Reading a nanobody interface on a MerR regulator

An isoleucine on a helix of the target, a MerR family transcriptional regulator from Priestia, lay beneath aromatic side chains of the starting nanobody. Other helical residues, both charged and nonpolar, made up most of the surrounding site. All structures were computed, as was every verdict on binding; nothing was measured.

Target sequence: MENVLTIKEVANITGVSVHTLRYYEKIGLLSHIKRDENGYRQYCEGDLSWIAFLLRLRKTGMPMIQMKQFSDLRSQGNSTASSRRKLLEEHHSNVQEEIKELEGNLQEIQKKIAYYKELEKQ

Starting nanobody: QLQLVESGGGLVQAGGSMRLSCAASGSISLDIMGWHRQAPGKQRELVAAIFEENTYYDDSVKGRFTISRDNTKNTVYLQMNSLKVEDTAVYYCARLSSSRVNGKFYWGQGTQVTVSS

In silico complex, binder last:
Amino acid sequence: MENVLTIKEVANITGVSVHTLRYYEKIGLLSHIKRDENGYRQYCEGDLSWIAFLLRLRKTGMPMIQMKQFSDLRSQGNSTASSRRKLLEEHHSNVQEEIKELEGNLQEIQKKIAYYKELEKQ
Amino acid sequence: QLQLVESGGGLVQAGGSMRLSCAASGSISLDIMGWHRQAPGKQRELVAAIFEENTYYDDSVKGRFTISRDNTKNTVYLQMNSLKVEDTAVYYCARLSSSRVNGKFYWGQGTQVTVSS
Repeated sequence: MENVLTIKEVANITGVSVHTLRYYEKIGLLSHIKRDENGYRQYCEGDLSWIAFLLRLRKTGMPMIQMKQFSDLRSQGNSTASSRRKLLEEHHSNVQEEIKELEGNLQEIQKKIAYYKELEKQ
Repeated sequence: QLQLVESGGGLVQAGGSMRLSCAASGSISLDIMGWHRQAPGKQRELVAAIFEENTYYDDSVKGRFTISRDNTKNTVYLQMNSLKVEDTAVYYCARLSSSRVNGKFYWGQGTQVTVSS
């Protein structure tokens, strides 16, 4: 079997604090984390992959409540694959809209930069 | 299919330095990338990992090894300094994609590092 990781190792790899990892487990974003004989958490490759995916959702602005919905659907198995796809499609659309808005704002900033460059020539 | 190609291994004297490279077939900027090693008769162990701005090192190599990456070349590096005979192992590049929900590490073929006294 592959190596297991401690919560400290996962925190160092992912940049997610130990406190946040424990919180994610408590609220059900992380489920079925195994424990050793002494009660310490043992993370496998699948857990690490799932944490990385959650971080991608968070970084692209998915609200915690939607991340929880996705996690709950995931825990129910393959029967919810369509519902999970639709959640991601909605999120994808929201992110595309945010990118378009940022591009527009950037264009306005570029105009302001040009204005100040002309002002400097006085 | 994901492909990982390691290079840079070989024979080096104790106290020396060596740099391993791992070229990936696609973007690695959002993935967890790592180096593992397996010495004869031992289990494969995580040596170093990099994810975004975060790095991890096993205590046995901390201060001597440095993991880095170049996202424009989709390449991960392991700079190994102050090498010891105990560092002798096959070194594997590993990639864990964040786009797969229950993914596993994808492994390269491995590159032999031999440290002689």

Numbering ran sequentially along each chain and followed no antibody scheme. Every edit was made in the binder, on the best design so far.

Trial 1 was N54I, in CDR2, where the asparagine only grazed target N12, I13, T14 and G15. Binding was evaluated for the edit, which was predicted to hurt it badly. The variant had no reliable placement on the target, a result those faint contacts did not explain.

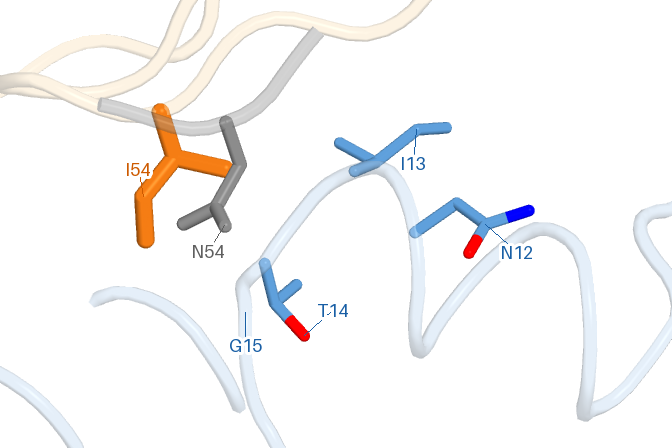
N54I beside target N12, I13, T14 and G15, with the old side chain gray, the new one orange and the target's residues blue. Each close-up shows one of several predicted models, with close polar atoms joined by dashes; the text follows the consensus of the predictions, so the two can differ.

Trial 2, L30F, changed a CDR1 leucine resting against target R56. The variant's predicted affinity seemed about the same as that of the starting design, which was retained. Phenylalanine also rested on R56, apparently serving much as leucine had, while binder Y56 lost its hydrogen bond to target E9.

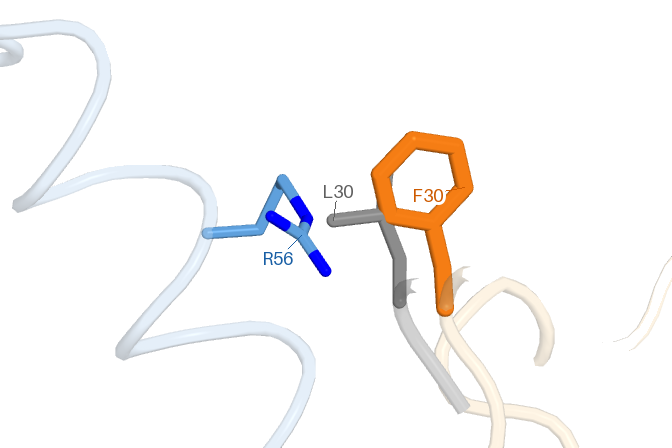
L30F beside target R56.

Trial 3, F51W, enlarged a CDR2 ring that lay against target I13, T14 and A52. It left the modelled hold on the target far looser. No dependable complex emerged, perhaps because the space among these helical residues could take a phenyl ring but not an indole.

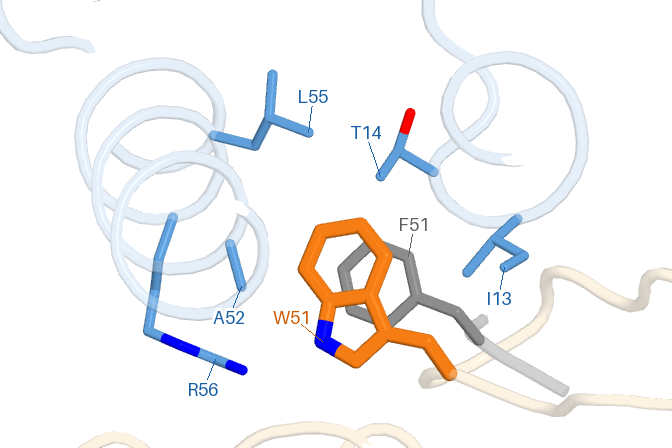
F51W with target I13, T14, A52, L55 and R56.

Trial 4, Y56L, replaced a CDR2 tyrosine that touched target E9 and I13 and hydrogen-bonded to E9. The model suggested higher affinity than before, and the edit was kept. Leucine gave up the hydrogen bond but still touched both residues and reached target L5. Binder A49 and N54 now met I13 while I32 left it, and binder L30 gained a backbone hydrogen bond with target R56. Better nonpolar packing around I13 probably outweighed the lost bond.

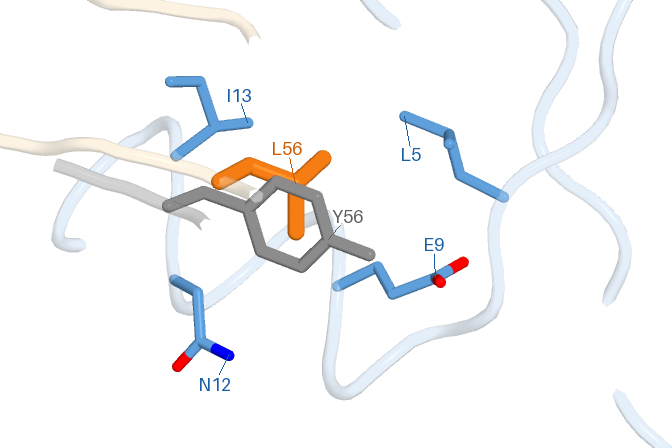
Y56L with target L5, E9, N12 and I13.

Trial 5, L96K, changed a CDR3 leucine seated on target L48 and S49. When binding was computed, the edit hurt it severely. The nanobody found no convincing position, plausibly because a lysine there would have had to shed water without a partner for its charge.

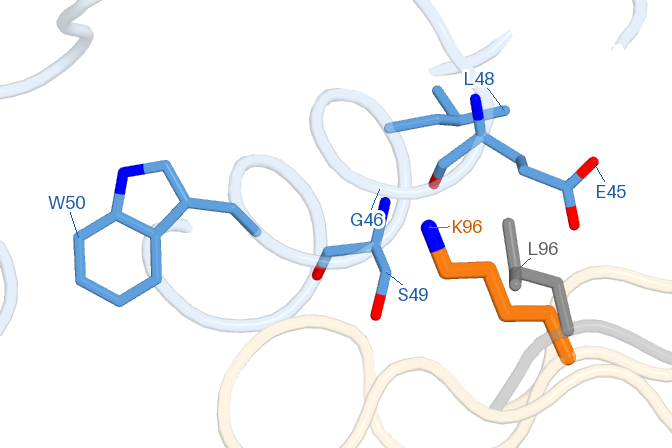
L96K laid onto the earlier design's pose, with target E45, L48 and S49.

Trial 6 was S98W+V101I, both in CDR3. S98 touched target A52 and hydrogen-bonded to R56, while V101 lay on target W50 and F53 and had a backbone hydrogen bond with R74. Predicted affinity appeared far lower than for the best design so far, and no trustworthy arrangement was found. Crowding by the tryptophan was a reasonable suspect, but neither edit was tested alone.

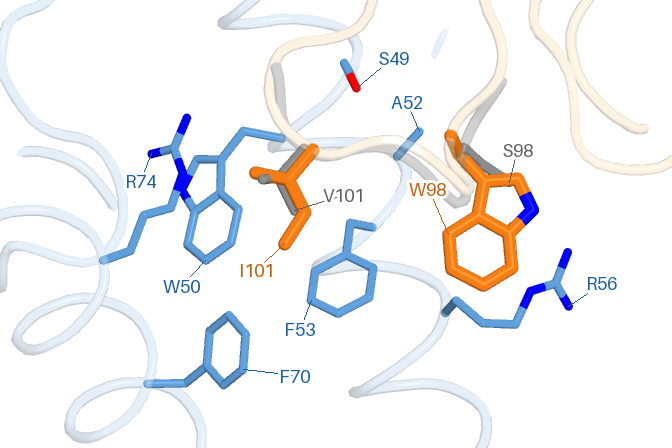
S98W+V101I with target W50, A52, F53, R56 and R74.

Trial 7, F105W, enlarged a CDR3 residue that leaned on target E45 and shared a backbone hydrogen bond with it. The edit left the predicted hold tighter and was carried forward with Y56L. Tryptophan still leaned on E45, although the hydrogen bond was absent from this structure. Its broader ring may have covered the glutamate's carbon chain better.

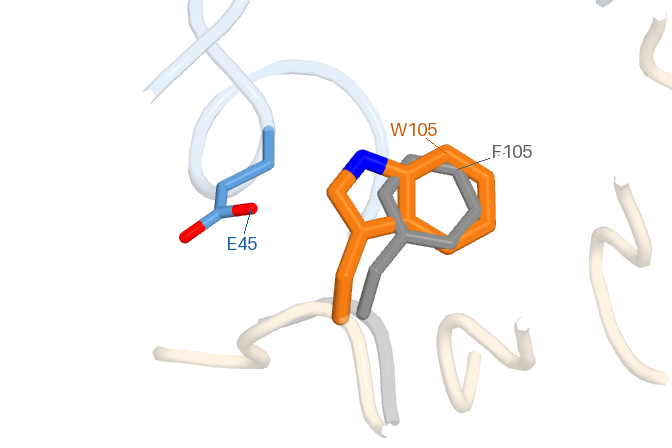
F105W beside target E45.

Trial 8, L56Y, restored tyrosine where leucine touched target L5, E9 and I13. The model put affinity lower than before. The hydrogen bond to E9 returned and the L5 contact vanished, while binder F51 and N54 left I13 and I32 regained it. This supported the inference that nonpolar fit mattered more here than the polar bond.

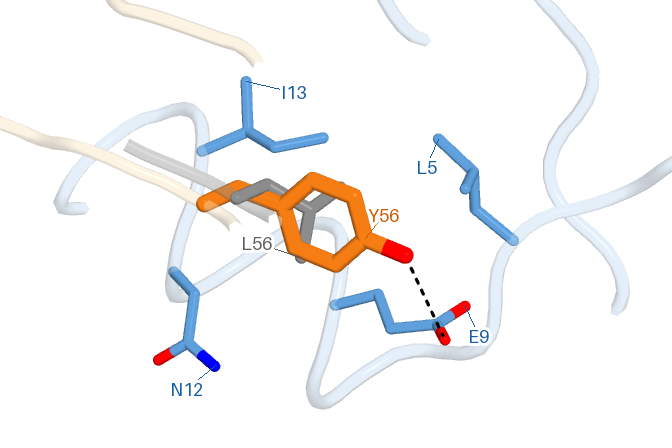
L56Y with target L5, E9, N12 and I13.

Trial 9 was E52D+V101P. In CDR2, E52 formed a salt bridge with target K59; in CDR3, V101 touched target W50, F53 and R74, with a backbone hydrogen bond to R74. Evaluated together, the edits helped predicted binding, and both joined the best design so far. The shorter D52 paired with target R56 instead, and proline kept valine's packing without its hydrogen bond. Binder I32 gained contact with target A52 and binder F51 with R56, while S98 lost its bond to R56. The new pairing or a stiffer loop could have been responsible, but their shares could not be separated.

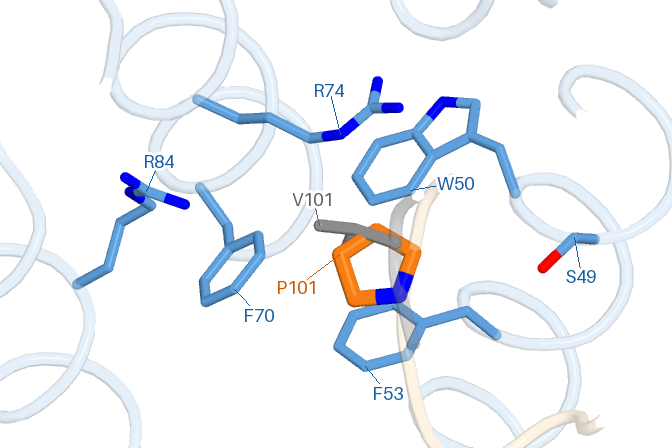
V101P with target W50, F53, F70 and R74.

Trial 10, K104P, changed a CDR3 lysine lying along target E45. The variant's computed affinity seemed far lower. Proline scarcely reached E45, and the contacts just gained by binder I32, F51 and D52 disappeared. Such distant losses suggested that constraining the backbone here shifted the whole nanobody.

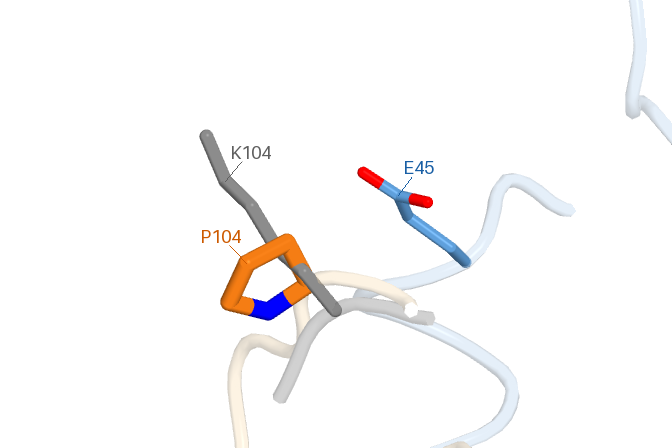
K104P beside target E45.

Trial 11 was L56Y+S98T, at residues touching target L5, E9 and I13, and target A52, respectively. The pair left the modelled grip looser. Tyrosine bonded to E9 and reached target N12 but lost L5, while threonine stayed on A52 and hydrogen-bonded to target R56. Binder F51 lost I13 and R56, I32 traded A52 for I13, and D52 added a salt bridge to target K59. Tyrosine alone had already been unfavorable, so threonine's effect remained unclear.

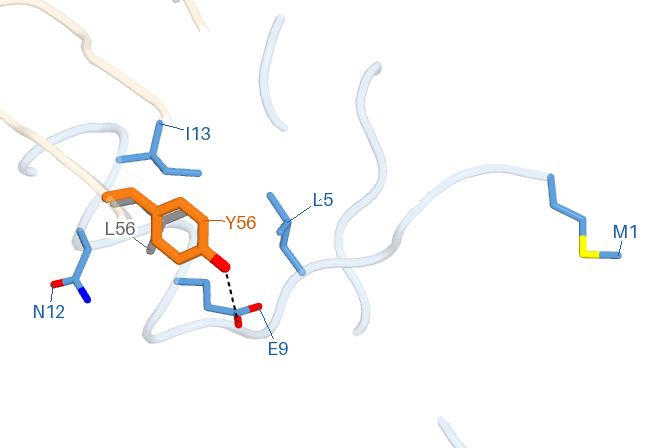
L56Y with target M1, L5, E9, N12 and I13.

Trial 12, P101M, replaced the proline nestled against target W50, F53 and R74. The model suggested that affinity fell. Methionine touched target W50, F53 and F70 and recovered the backbone bond with R74, but the D52 salt bridge to R56 was lost, along with the I32 and F51 contacts gained in trial 9. Proline's value may therefore have lain in shaping the loop.

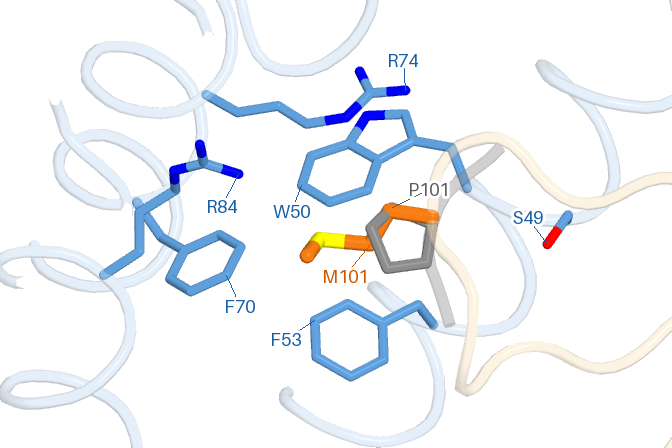
P101M with target W50, F53, F70 and R74.

Trial 13, A49L, enlarged a CDR2 alanine touching target I13. By calculation, it neither helped nor hurt binding appreciably, and it was not kept. Leucine also touched I13, and binder K104 gained a salt bridge with target E45. There seemed to be room for extra nonpolar bulk, but little reward for it.

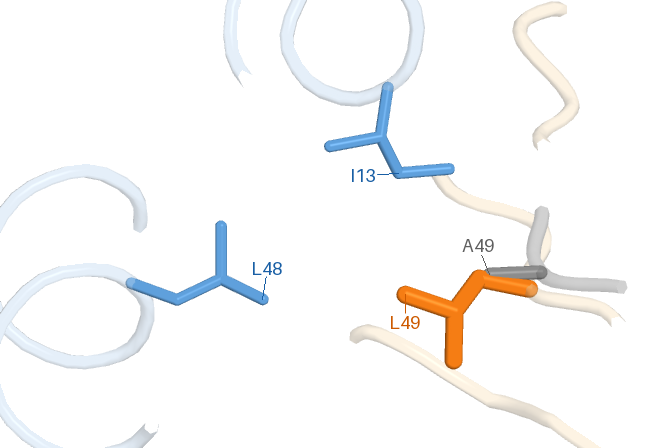
A49L with target I13 and L48.

Trial 14, A49D+D52K, changed that same alanine and the aspartate paired with target R56. Predicted affinity appeared far below that of the best design so far, and the variant could not be placed with confidence. An acid against nonpolar I13 and a positive charge facing R56 were both plausible causes, though neither was isolated.

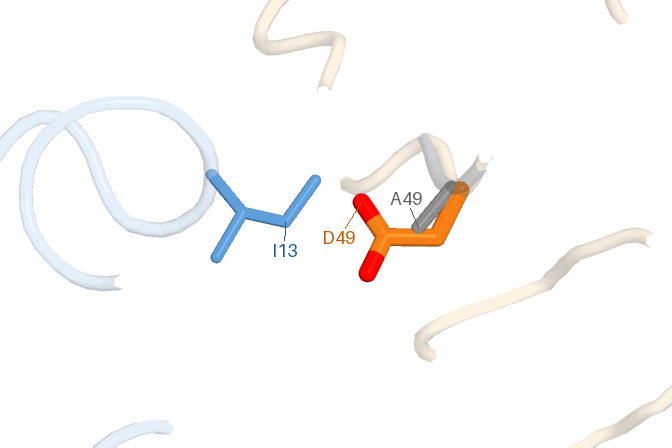
A49D laid onto the earlier design's pose, beside target I13.

Trial 15 was Y57W+G103S. In CDR2, Y57 had no consistent contact with the target, while G103 in CDR3 had a backbone hydrogen bond with target S49. The edits left the expected hold about as it was and were set aside. Tryptophan likewise found no lasting partner, and serine kept the backbone bond and added another to S49, perhaps merely replacing a bond to water.

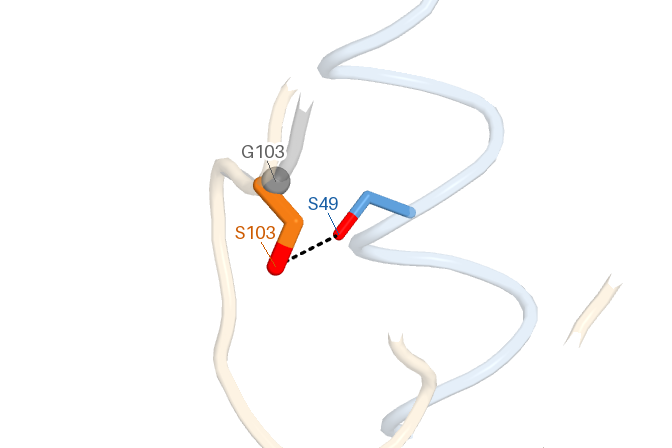
G103S beside target S49.

Trial 16, K104Y, placed an aromatic ring where lysine lay against target E45. The model indicated lower affinity than before. Tyrosine still touched E45, binder D52 gained a salt bridge to target K59, and binder I32 lost target A52. Removing a positive charge near the glutamate may have been costly, as it may also have been with proline.

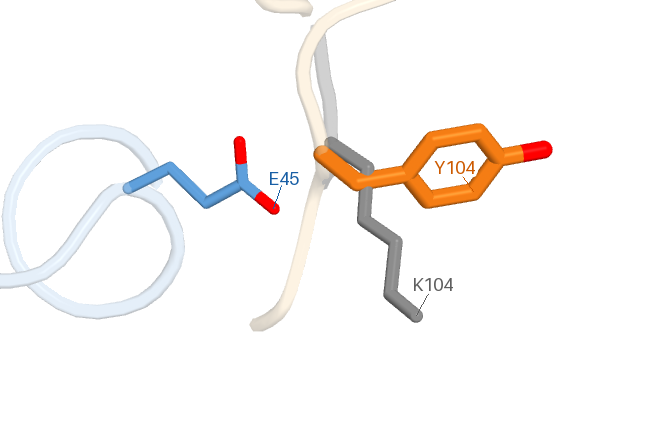
K104Y beside target E45.

The best design overall came from trial 9 and carried E52D+Y56L+V101P+F105W. It was predicted to bind far better than the start, with a confidently modelled interface that included the backbone hydrogen bond between binder W105 and target E45.

Final nanobody: QLQLVESGGGLVQAGGSMRLSCAASGSISLDIMGWHRQAPGKQRELVAAIFDENTLYDDSVKGRFTISRDNTKNTVYLQMNSLKVEDTAVYYCARLSSSRPNGKWYWGQGTQVTVSS

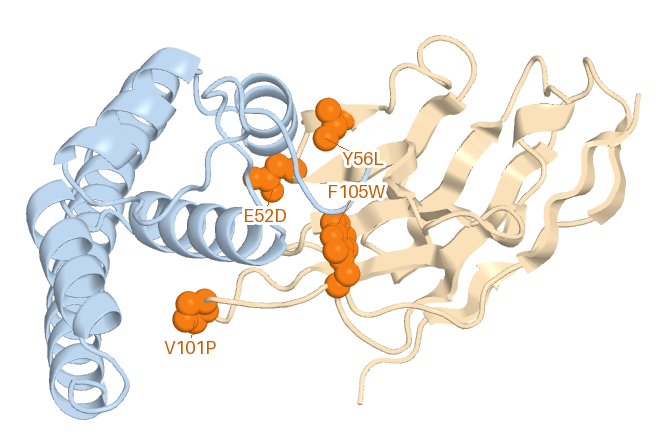
The whole final complex, with the target pale blue, the binder pale orange and the side chains that differ from the start as orange spheres.

Around target I13, the predictions favored closely fitted nonpolar side chains: leucine over tyrosine at binder position 56, and phenylalanine over tryptophan at 51, with asparagine retained at 54. They favored an acid at 52, where aspartate faced target R56, although that edit succeeded only in company with proline at 101. In CDR3, they favored that proline against target W50 and F53, leucine at 96 against target L48, a small residue at 98, and lysine at 104 with tryptophan at 105 against target E45.

The changes to avoid, by the same predictions, were a charge at 96, proline or tyrosine at 104 and, less certainly, bulk at 98, an acid at 49 or a base at 52. An added hydrogen bond was never enough by itself; this target appeared to want side chains that fitted its helical surface without disturbing the contacts around its I13 and R56.